# Mutating a minibinder against a TIGR03089 family protein

Target sequence (a TIGR03089 family protein, possibly a single domain): MTTPDTTATGLLARLTALGGRPALTWYGDDGERIELSGAVVDNWVAKTVNLLVEEFDTEPGSDVVVDLPVGWRQVVWALAAARCGADVALLDPAADSPDHADADVVVSSRPDAWTGTDQLVAVALPALARRFEGELPPGAVDAAGAVMTYGDAIVVDPAAGAGTPLTALAGGEPVPTTDADAGRVLVRGTGAVAEVLAQVLAVWAAGGSVVLTSAATAQALDGDPERLERLVATEQITRA

Starting minibinder, 71 residues: SNYEDYSAKEAVDRILEILDKDDYDFESYEEILDLLEVLVKKGLPISIIPFNPEIDKKEYKEFMKRVKENL

Modelled complex:
């Protein structure tokens, strides 16, 4: 077994090595199930990097705030910002937005909370959203349309291939990987968003696949052992 | 879009048909999104890729074929 990669760039390379196998299986609210292969995650990240670079000049030393709840979109945006070499701040849903109003870029599913920010990306959370449904502050970039306008190969690599260390995304502490992380791992989306992301990153660094749930779905599974047993069997989960 | 009466099988078959088109464009992509809504409403798995006419469609087609096989 190789040493886990320590950068966003190395992690993305590991994801593409999964081929067509799932990298991230997302269980949202109300039965939503979305499956992303490693190649598809990388494709989303590459387009998002190009957006960050082209629209916001994101580079090492940029401060990027990711104000998104646990979910596949939060993972993509965090990795894209890290792939740019940015200093990434992950905000929990209840966090106070004014403390980060001077960030170089704010990426948010609640853009109306960011009235003092000129560099704002609004992210619609519904999987098939074509636009952000709420009010957009003037000048905000609507991610639902904008990401799709960028190519799936990084055009200008601001980090020269290095990317932000994974420990910076995980709250500053390495998350130890184990052999159990190399399988198909259930990650419950409860608690701090950085701690949930750290679990996702640890599984991917070990060569595993993630089944990620929303907090609401995690809570529902905790209250329904038979549903959890079916999920484990259906998704071939090796560590719940 | 008017796919409310589509079965899951009809939706998957139409997506696979669209992915085979030589003239795949943004309207084709938007049609796929409408068809994916049928699958979501029926509780079926989907995969979301951003629009890119240069994307390797082979993996996406294989995902949709697996969805079809499990209908």
């Amino acid at each position: 077994m190789t040493t886990p990669d320590t950068t966003a760039t190395g992690l993305l390379a590991r994801l593409t090595a999964l081929g067509g196998r799932p990298a991230l299986t997302w269980y949202g609210d109300d039965g939503e199930r979305i499956e992303l292969s490693g190649a598809v995650v990388d494709n989303w990240v590459a387009k998002t990097v190009n957006l960050l670079v082209e629209e916001f000049d994101t580079e090492p030393g940029s401060d990027v705030v990711v104000d998104l709840p646990v979910g596949w979109r939060q993972v993509v945006w965090a990795l894209a910002a890290a792939r740019c070499g940015a200093d990434v701040a992950l905000l929990d849903p209840a966090a106070d937005s004014p403390d980060h109003a001077d960030a170089d870029v704010v990426v948010s599913s609640r853009p109306d909370a960011w009235t003092g920010t000129d560099q704002l990306v609004a992210v619609a959370l519904p999987a098939l959203a074509r636009r952000f449904e709420g009010e957009l502050p003037p000048g905000a970039v609507d991610a639902a349309g904008a990401v799709m306008t960028y190519g799936d190969a990084i055009v200008v690599d601001p980090a020269a291939g290095a990317g932000t260390p994974l420990t910076a995304l995980a709250g500053g502490e390495p998350v130890p990987t184990t052999d159990a992380d190399a399988g198909r791992v259930l990650v419950r989306g409860t608690g701090a968003v950085a701690e949930v992301l750290a679990q996702v990153l640890a599984v991917w660094a070990a060569g595993g696949s993630v089944v990620l749930t929303s907090a609401a779905t995690a809570q529902a599974l905790d209250g329904d052992p038979e549903r959890l047993e079916r999920l484990v069997a259906t998704e071939q989960i090796t560590r719940a | 879009s008017n796919y409310e009466d589509y079965s899951a099988k009809e939706a998957v078959d139409r997506i696979l048909e669209i992915l085979d088109k030589d003239d795949y464009d943004f309207e084709s992509y938007e049609e796929i999104l409408d068809l994916l809504e049928v699958l979501v409403k029926k509780g079926l798995p989907i995969s979301i890729i951003p629009f890119n006419p240069e994307i390797d469609k082979k993996e996406y087609k294989e995902f949709m074929k697996r969805v079809k096989e499990n209908l």

The site combined a target strand (Arg33 to Ser37), a helical face bearing Val40, Asn43, Trp44 and Lys47, and nearby nonpolar residues, including Trp72, Ala127, Leu128 and Met148. The binder's loop from Pro45 to Asn52 paired with the strand and continued across the helical face. Flanking it, binder Asp34 in helix 2 formed a salt bridge with target Arg130, and binder Arg66 in helix 3 formed another with target Glu35.

All structures and outcomes were computed, not measured by experiment. Each round mutated the best design so far, called the parent sequence.

## Round 1: F51Y

Binder Phe51, in the loop, hydrogen-bonded through its backbone to target Lys47. F51Y was predicted to favor complex formation and was carried forward. Tyrosine kept the same bond and its hydroxyl gained no steady partner, so the contacts did not explain the improvement.

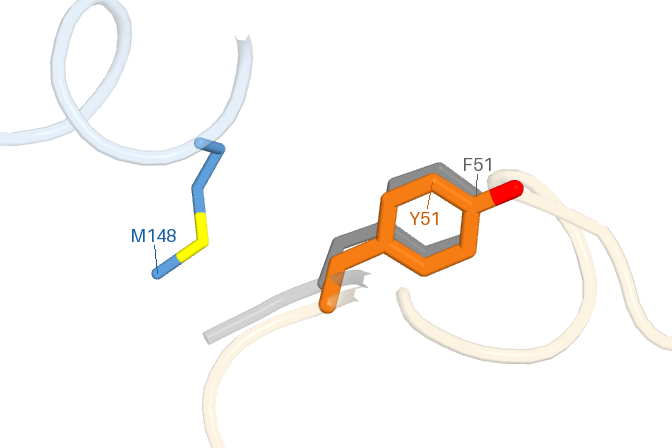
F51Y near target Met148, with the old side chain gray, the new one orange and the target blue. Each close-up shows one of several predicted models, with close polar atoms joined by dashes; a bond that most other predictions lack is treated as absent in the text.

## Round 2: I55L

Binder Ile55, in helix 3, had no steady contact with the target. The I55L variant was predicted to bind better and became the parent sequence. Leu55 rested against target Val40 and Asn43, although binder Glu59 lost contact with target Gly20. Moving the branch point farther from the backbone probably helped the side chain reach the target helix.

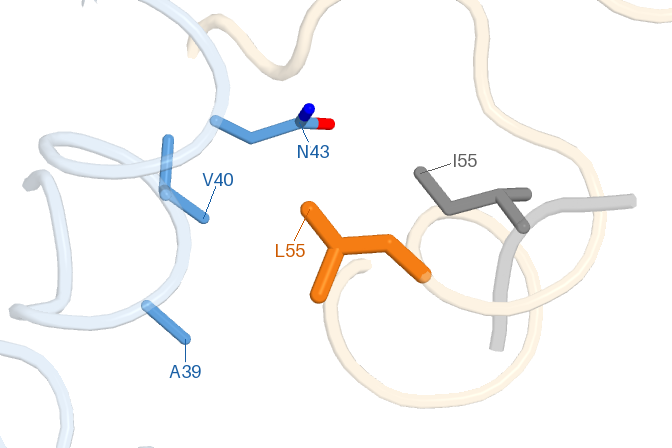
I55L with target Ala39, Val40 and Asn43.

## Round 3: F63H

Binder Phe63, in helix 3, lay against target Glu35. The computed verdict on F63H was a large impairment, and it was discarded. Histidine made no steady target contact, while binder Phe26 gained one with target Met148. The smaller, more polar ring probably covered the strand less well.

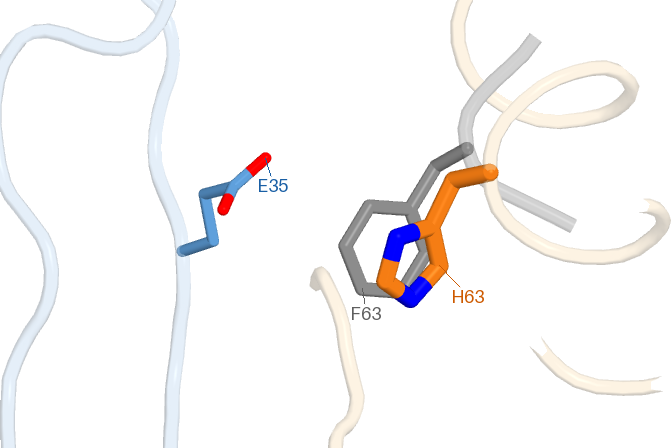
F63H with target Glu35.

## Round 4: E30D, I48V and N52R

Binder Glu30, in helix 2, made a backbone hydrogen bond to target Arg130. In the binder loop, Ile48 nestled among target Ile34, Trp44, Trp72, Ala127 and Leu128, and Asn52 hydrogen-bonded to target Asn43 and Asp152. Modelling of E30D, I48V and N52R together indicated greatly impaired binding, so the parent sequence stood.

Asp30 and Arg52 gained salt bridges to target Arg130 and Asp152, respectively. However, position 52 lost its hydrogen bonds, and Val48 no longer packed against target Trp44 or Leu128. This round alone could not apportion the blame.

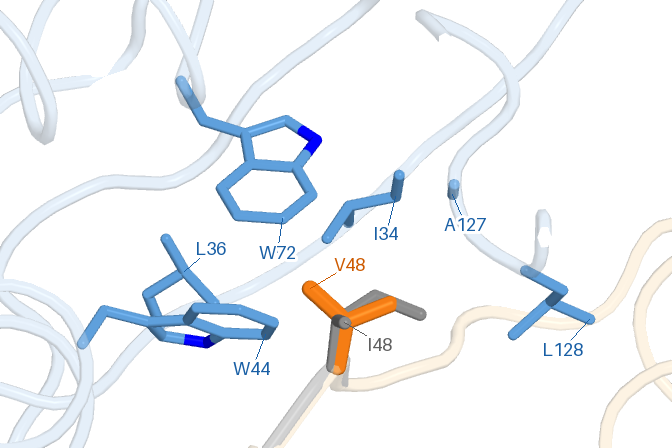
I48V with target Ile34, Leu36, Trp44, Trp72, Ala127 and Leu128.

## Round 5: D34E, I48V and N52Q

Binder Asp34 paired with target Arg130, while binder Ile48 occupied the nonpolar pocket and Asn52 bonded to target Asn43 and Asp152. The variant carrying D34E, I48V and N52Q was expected to bind far less tightly than the parent sequence and was dropped.

The binder shifted on the target. Glu34 only grazed target Arg130, Val48 lost target Ala127 and Leu128, and Gln52 kept only target Asp152. Hydrogen bonds from binder Glu30 and Glu59 also disappeared. Lengthening two polar side chains may have upset the fit, though neither mutation was tested alone.

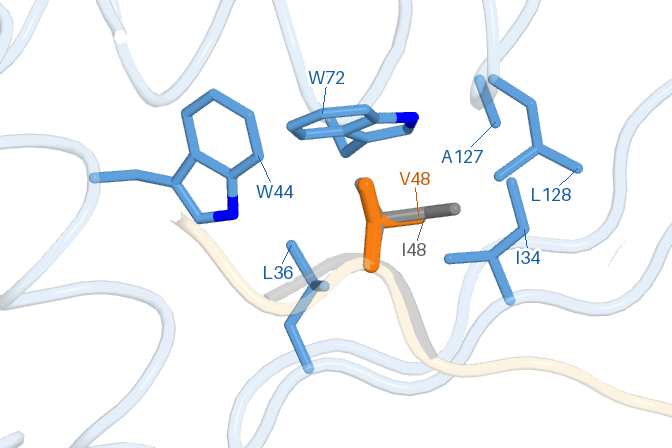
I48V amid target Ile34, Leu36, Trp44, Trp72, Ala127 and Leu128.

## Round 6: F63Y

The binder was altered by F63Y, which added a hydroxyl to the ring touching target Glu35. Its predicted grip was thereby greatly loosened, and Phe63 stayed. The variant could not be placed reliably, so its contacts were unknown. Together with F63H, this suggested that the position tolerated polar rings poorly.

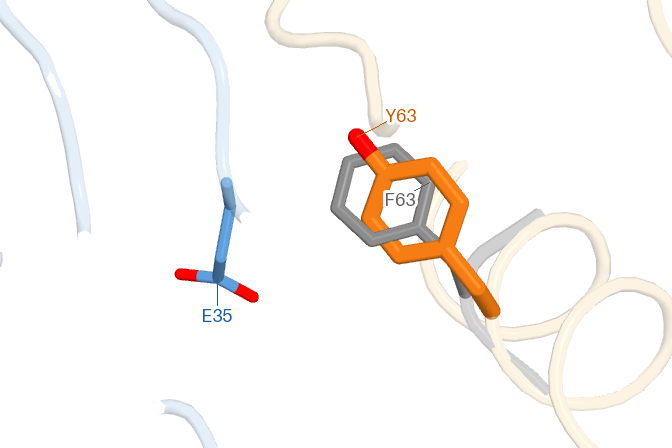
F63Y with target Glu35.

## Round 7: E37W, I49T and E59D

Binder Glu37 in helix 2 touched target Leu128, Ile49 in the loop touched target Val40, and Glu59 in helix 3 hydrogen-bonded to target Ser37. Together, E37W, I49T and E59D were predicted to strongly disfavor complex formation and were rejected. No dependable arrangement of the complex emerged. Added bulk at 37, polarity at 49 and shorter reach at 59 were all possible causes.

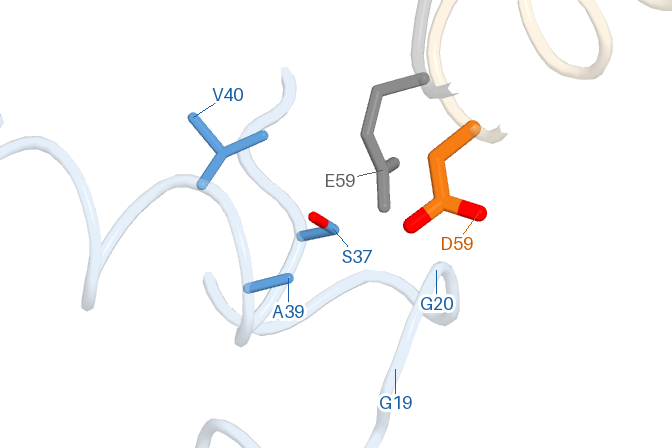
E59D laid onto the parent sequence's pose, with target Gly19, Gly20, Ser37, Ala39 and Val40.

## Round 8: I49Y

Binder Ile49 made a nonpolar contact with target Val40. The I49Y variant was predicted to bind much worse and was set aside. Tyrosine still touched Val40, so no lost contact explained the result. A large, flat ring may have suited this surface less well than a compact aliphatic group.

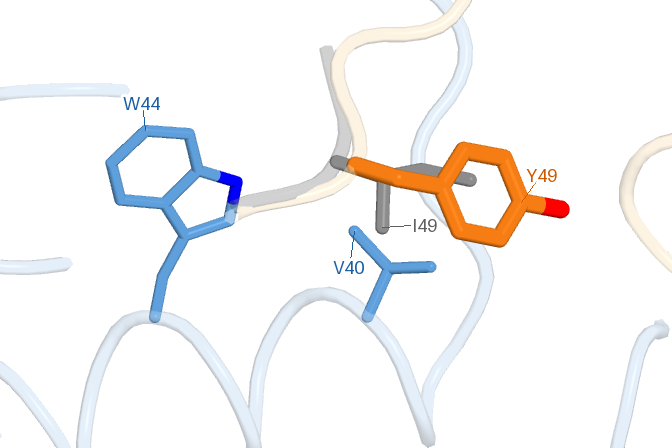
I49Y with target Val40 and Trp44.

## Round 9: N52R

Binder Asn52 hydrogen-bonded to target Asn43 and Asp152. The computed verdict on N52R alone was a large impairment, and asparagine was retained. Arginine exchanged those bonds for a salt bridge with target Asp152, and binder Glu59 regained contact with target Gly20. The short amide's geometry apparently mattered more than complementary charge. This mutation could have been enough to account for round 4.

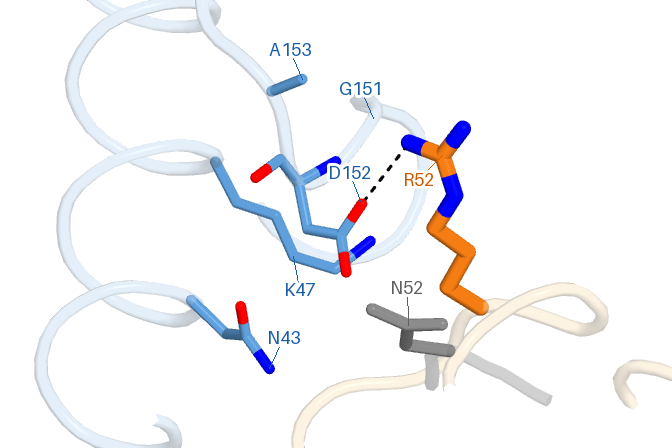
N52R with target Asn43, Lys47 and Asp152.

## Round 10: I46V

Binder Ile46 paired backbone to backbone with target Arg33 and Glu35, and leaned on target Ile34 and Leu128. Modelling of I46V indicated impaired binding, so isoleucine stayed. Valine preserved the backbone bonds but lost both packing contacts, probably because it was one carbon smaller.

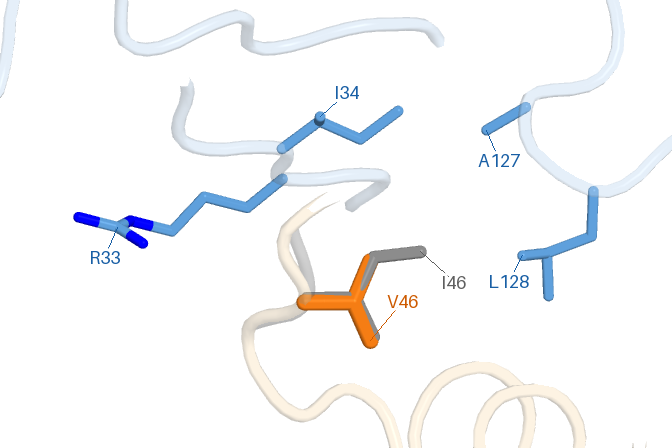
I46V with target Arg33, Ile34, Ala127 and Leu128.

## Round 11: L36I, I48H and N52T

Binder Leu36, in helix 2, touched target Leu128, while binder Ile48 sat in the pocket and Asn52 bonded to target Asn43 and Asp152. The variant with L36I, I48H and N52T was expected to bind far less tightly than the parent sequence and was discarded. Its placement was too uncertain to assign contacts. A polar histidine in a nonpolar pocket was one plausible cause, inseparable from the other mutations.

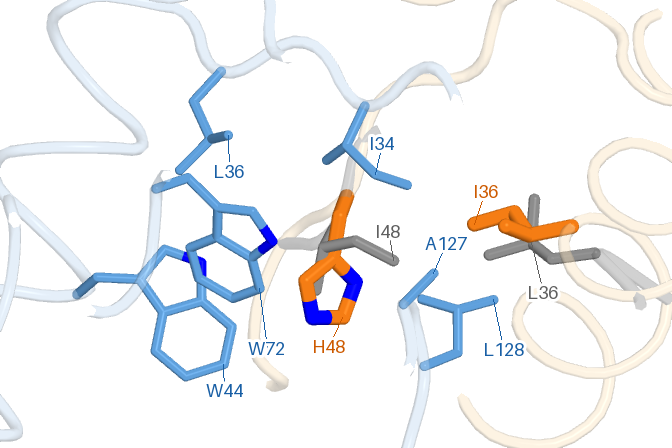
Binder mutations I48H and L36I with target Ile34, Leu36, Trp44, Trp72, Ala127 and Leu128.

## Round 12: D5N, I48V and N70K

Binder Asp5, in the opening loop, and Asn70, in helix 3, had no steady target contacts, whereas Ile48 filled the pocket. The binder was altered by D5N, I48V and N70K. Its predicted grip was thereby tightened, and all three entered the parent sequence.

Val48 gave up packing against target Trp44 and Leu128 but gained target Leu36 and kept its backbone bond to Trp44. Valine could evidently be accommodated, despite its presence in two earlier setbacks. The gain might have come from repacking or from the more positive overall charge.

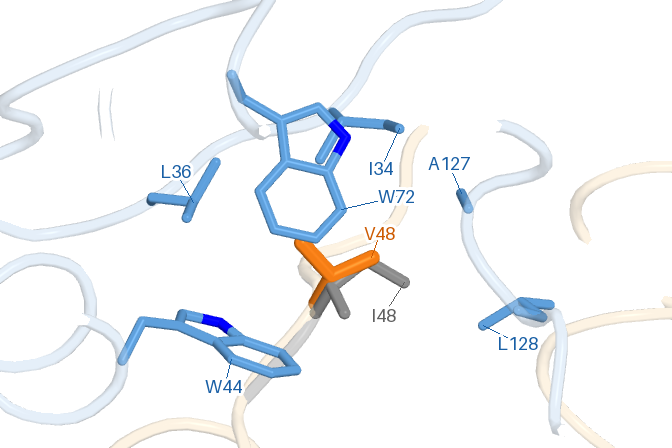
I48V surrounded by target Ile34, Leu36, Trp44, Trp72, Ala127 and Leu128.

## Round 13: S7T, R14K and V67L

Binder Ser7 in the opening loop, Arg14 in helix 1 and Val67 in helix 3 all lacked steady target contacts. Together, S7T, R14K and V67L were predicted to strongly disfavor complex formation, and the variant was dropped. The new residues also stayed off the target, but binder Val48 lost target Leu36, suggesting an indirect effect through the binder's fold.

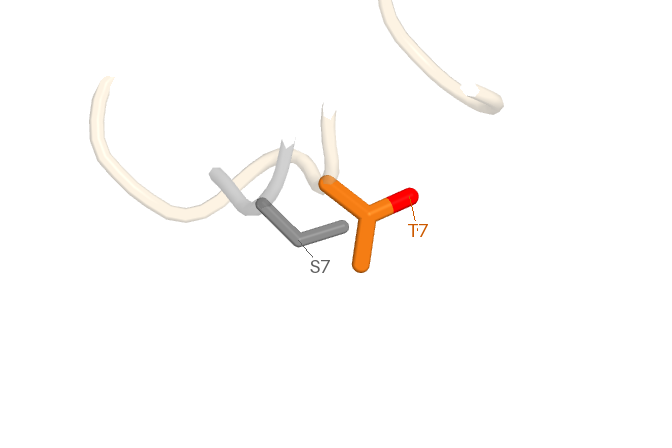
S7T, with no target residue close enough to draw.

## Round 14: L16F

Binder Leu16, in helix 1, made no lasting contact with the target. The L16F variant was predicted to bind about equally well and was not adopted. Phenylalanine made no such contact either, which probably explained the indifference.

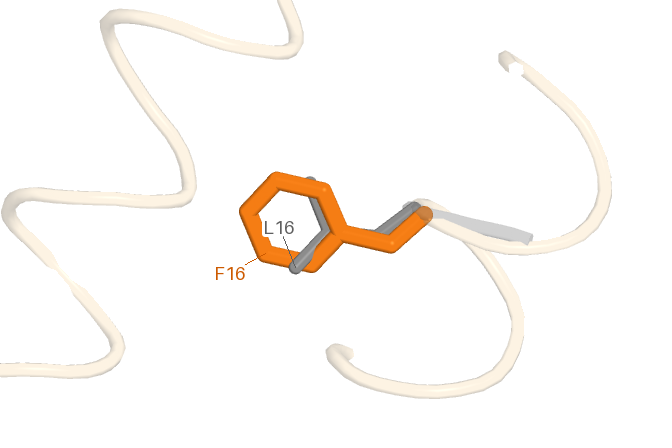
L16F, with no target residue near enough to show.

## Round 15: S7T, R14K and D56Q

Like Ser7 and Arg14, binder Asp56 in helix 3 had no steady target partner. The computed verdict on S7T, R14K and D56Q was an improvement, and the variant became the parent sequence. No new contacts explained it. Because round 13 shared S7T and R14K, the comparison cast suspicion on V67L, although D56Q might instead have offset a cost of the shared pair.

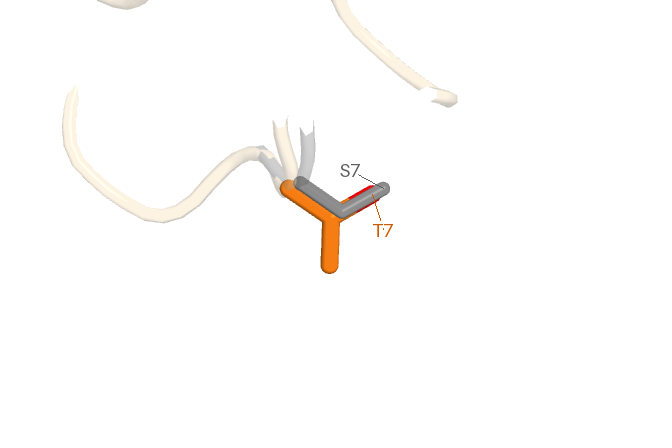
S7T, with no target residue within drawing distance.

## Round 16: Y51F

Binder Tyr51 bonded through its backbone to target Lys47. Modelling of the reversion Y51F indicated essentially unaltered binding, and tyrosine stayed. Phenylalanine kept the same bond. The hydroxyl thus appeared dispensable in this background, whatever had produced the gain in round 1.

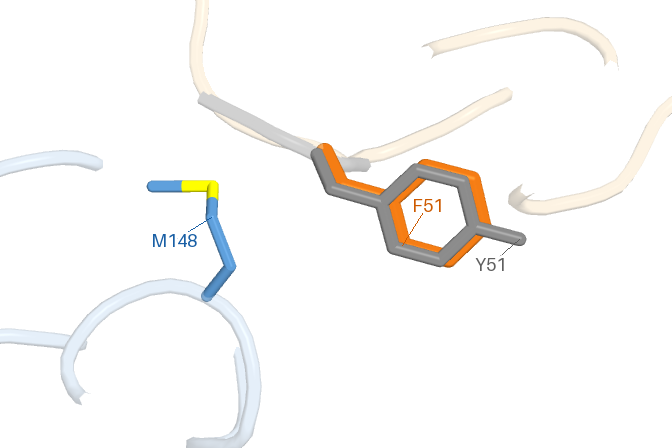
Y51F near target Met148.

## The final design

The best design came from round 15 and carried D5N, S7T, R14K, I48V, F51Y, I55L, D56Q and N70K. It was predicted to bind far better than the starting design, with a confidently modelled interface.

Final sequence: SNYENYTAKEAVDKILEILDKDDYDFESYEEILDLLEVLVKKGLPISVIPYNPELQKKEYKEFMKRVKEKL

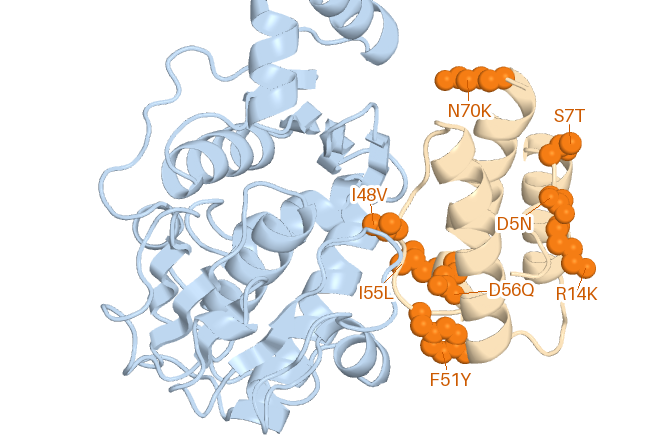
The final complex, with the target pale blue, the binder pale orange and side chains that differ from the start as orange spheres.

## What the target wants from a binder

The predictions favored a binder loop that paired with the target strand and presented aliphatic side chains. Isoleucine at 46 reached target Ile34 and Leu128, valine or isoleucine at 48 fitted the pocket by target Trp72, and isoleucine at 49 covered target Val40. Binder position 52 preferred asparagine, bonded to target Asn43 and Asp152, while 51 ultimately accepted tyrosine or phenylalanine.

In the binder's helices, the predictions favored leucine at 55 against target Val40 and Asn43, and phenylalanine at 63 against target Glu35. The best design also retained the salt bridges from binder Asp34 and Arg66, though neither was tested in isolation.

The predictions argued against polar rings at binder position 63, tyrosine at 49, a smaller side chain at 46 and arginine at 52, even with its added salt bridge. D34E, I48H and V67L warranted caution too, but appeared only in combinations.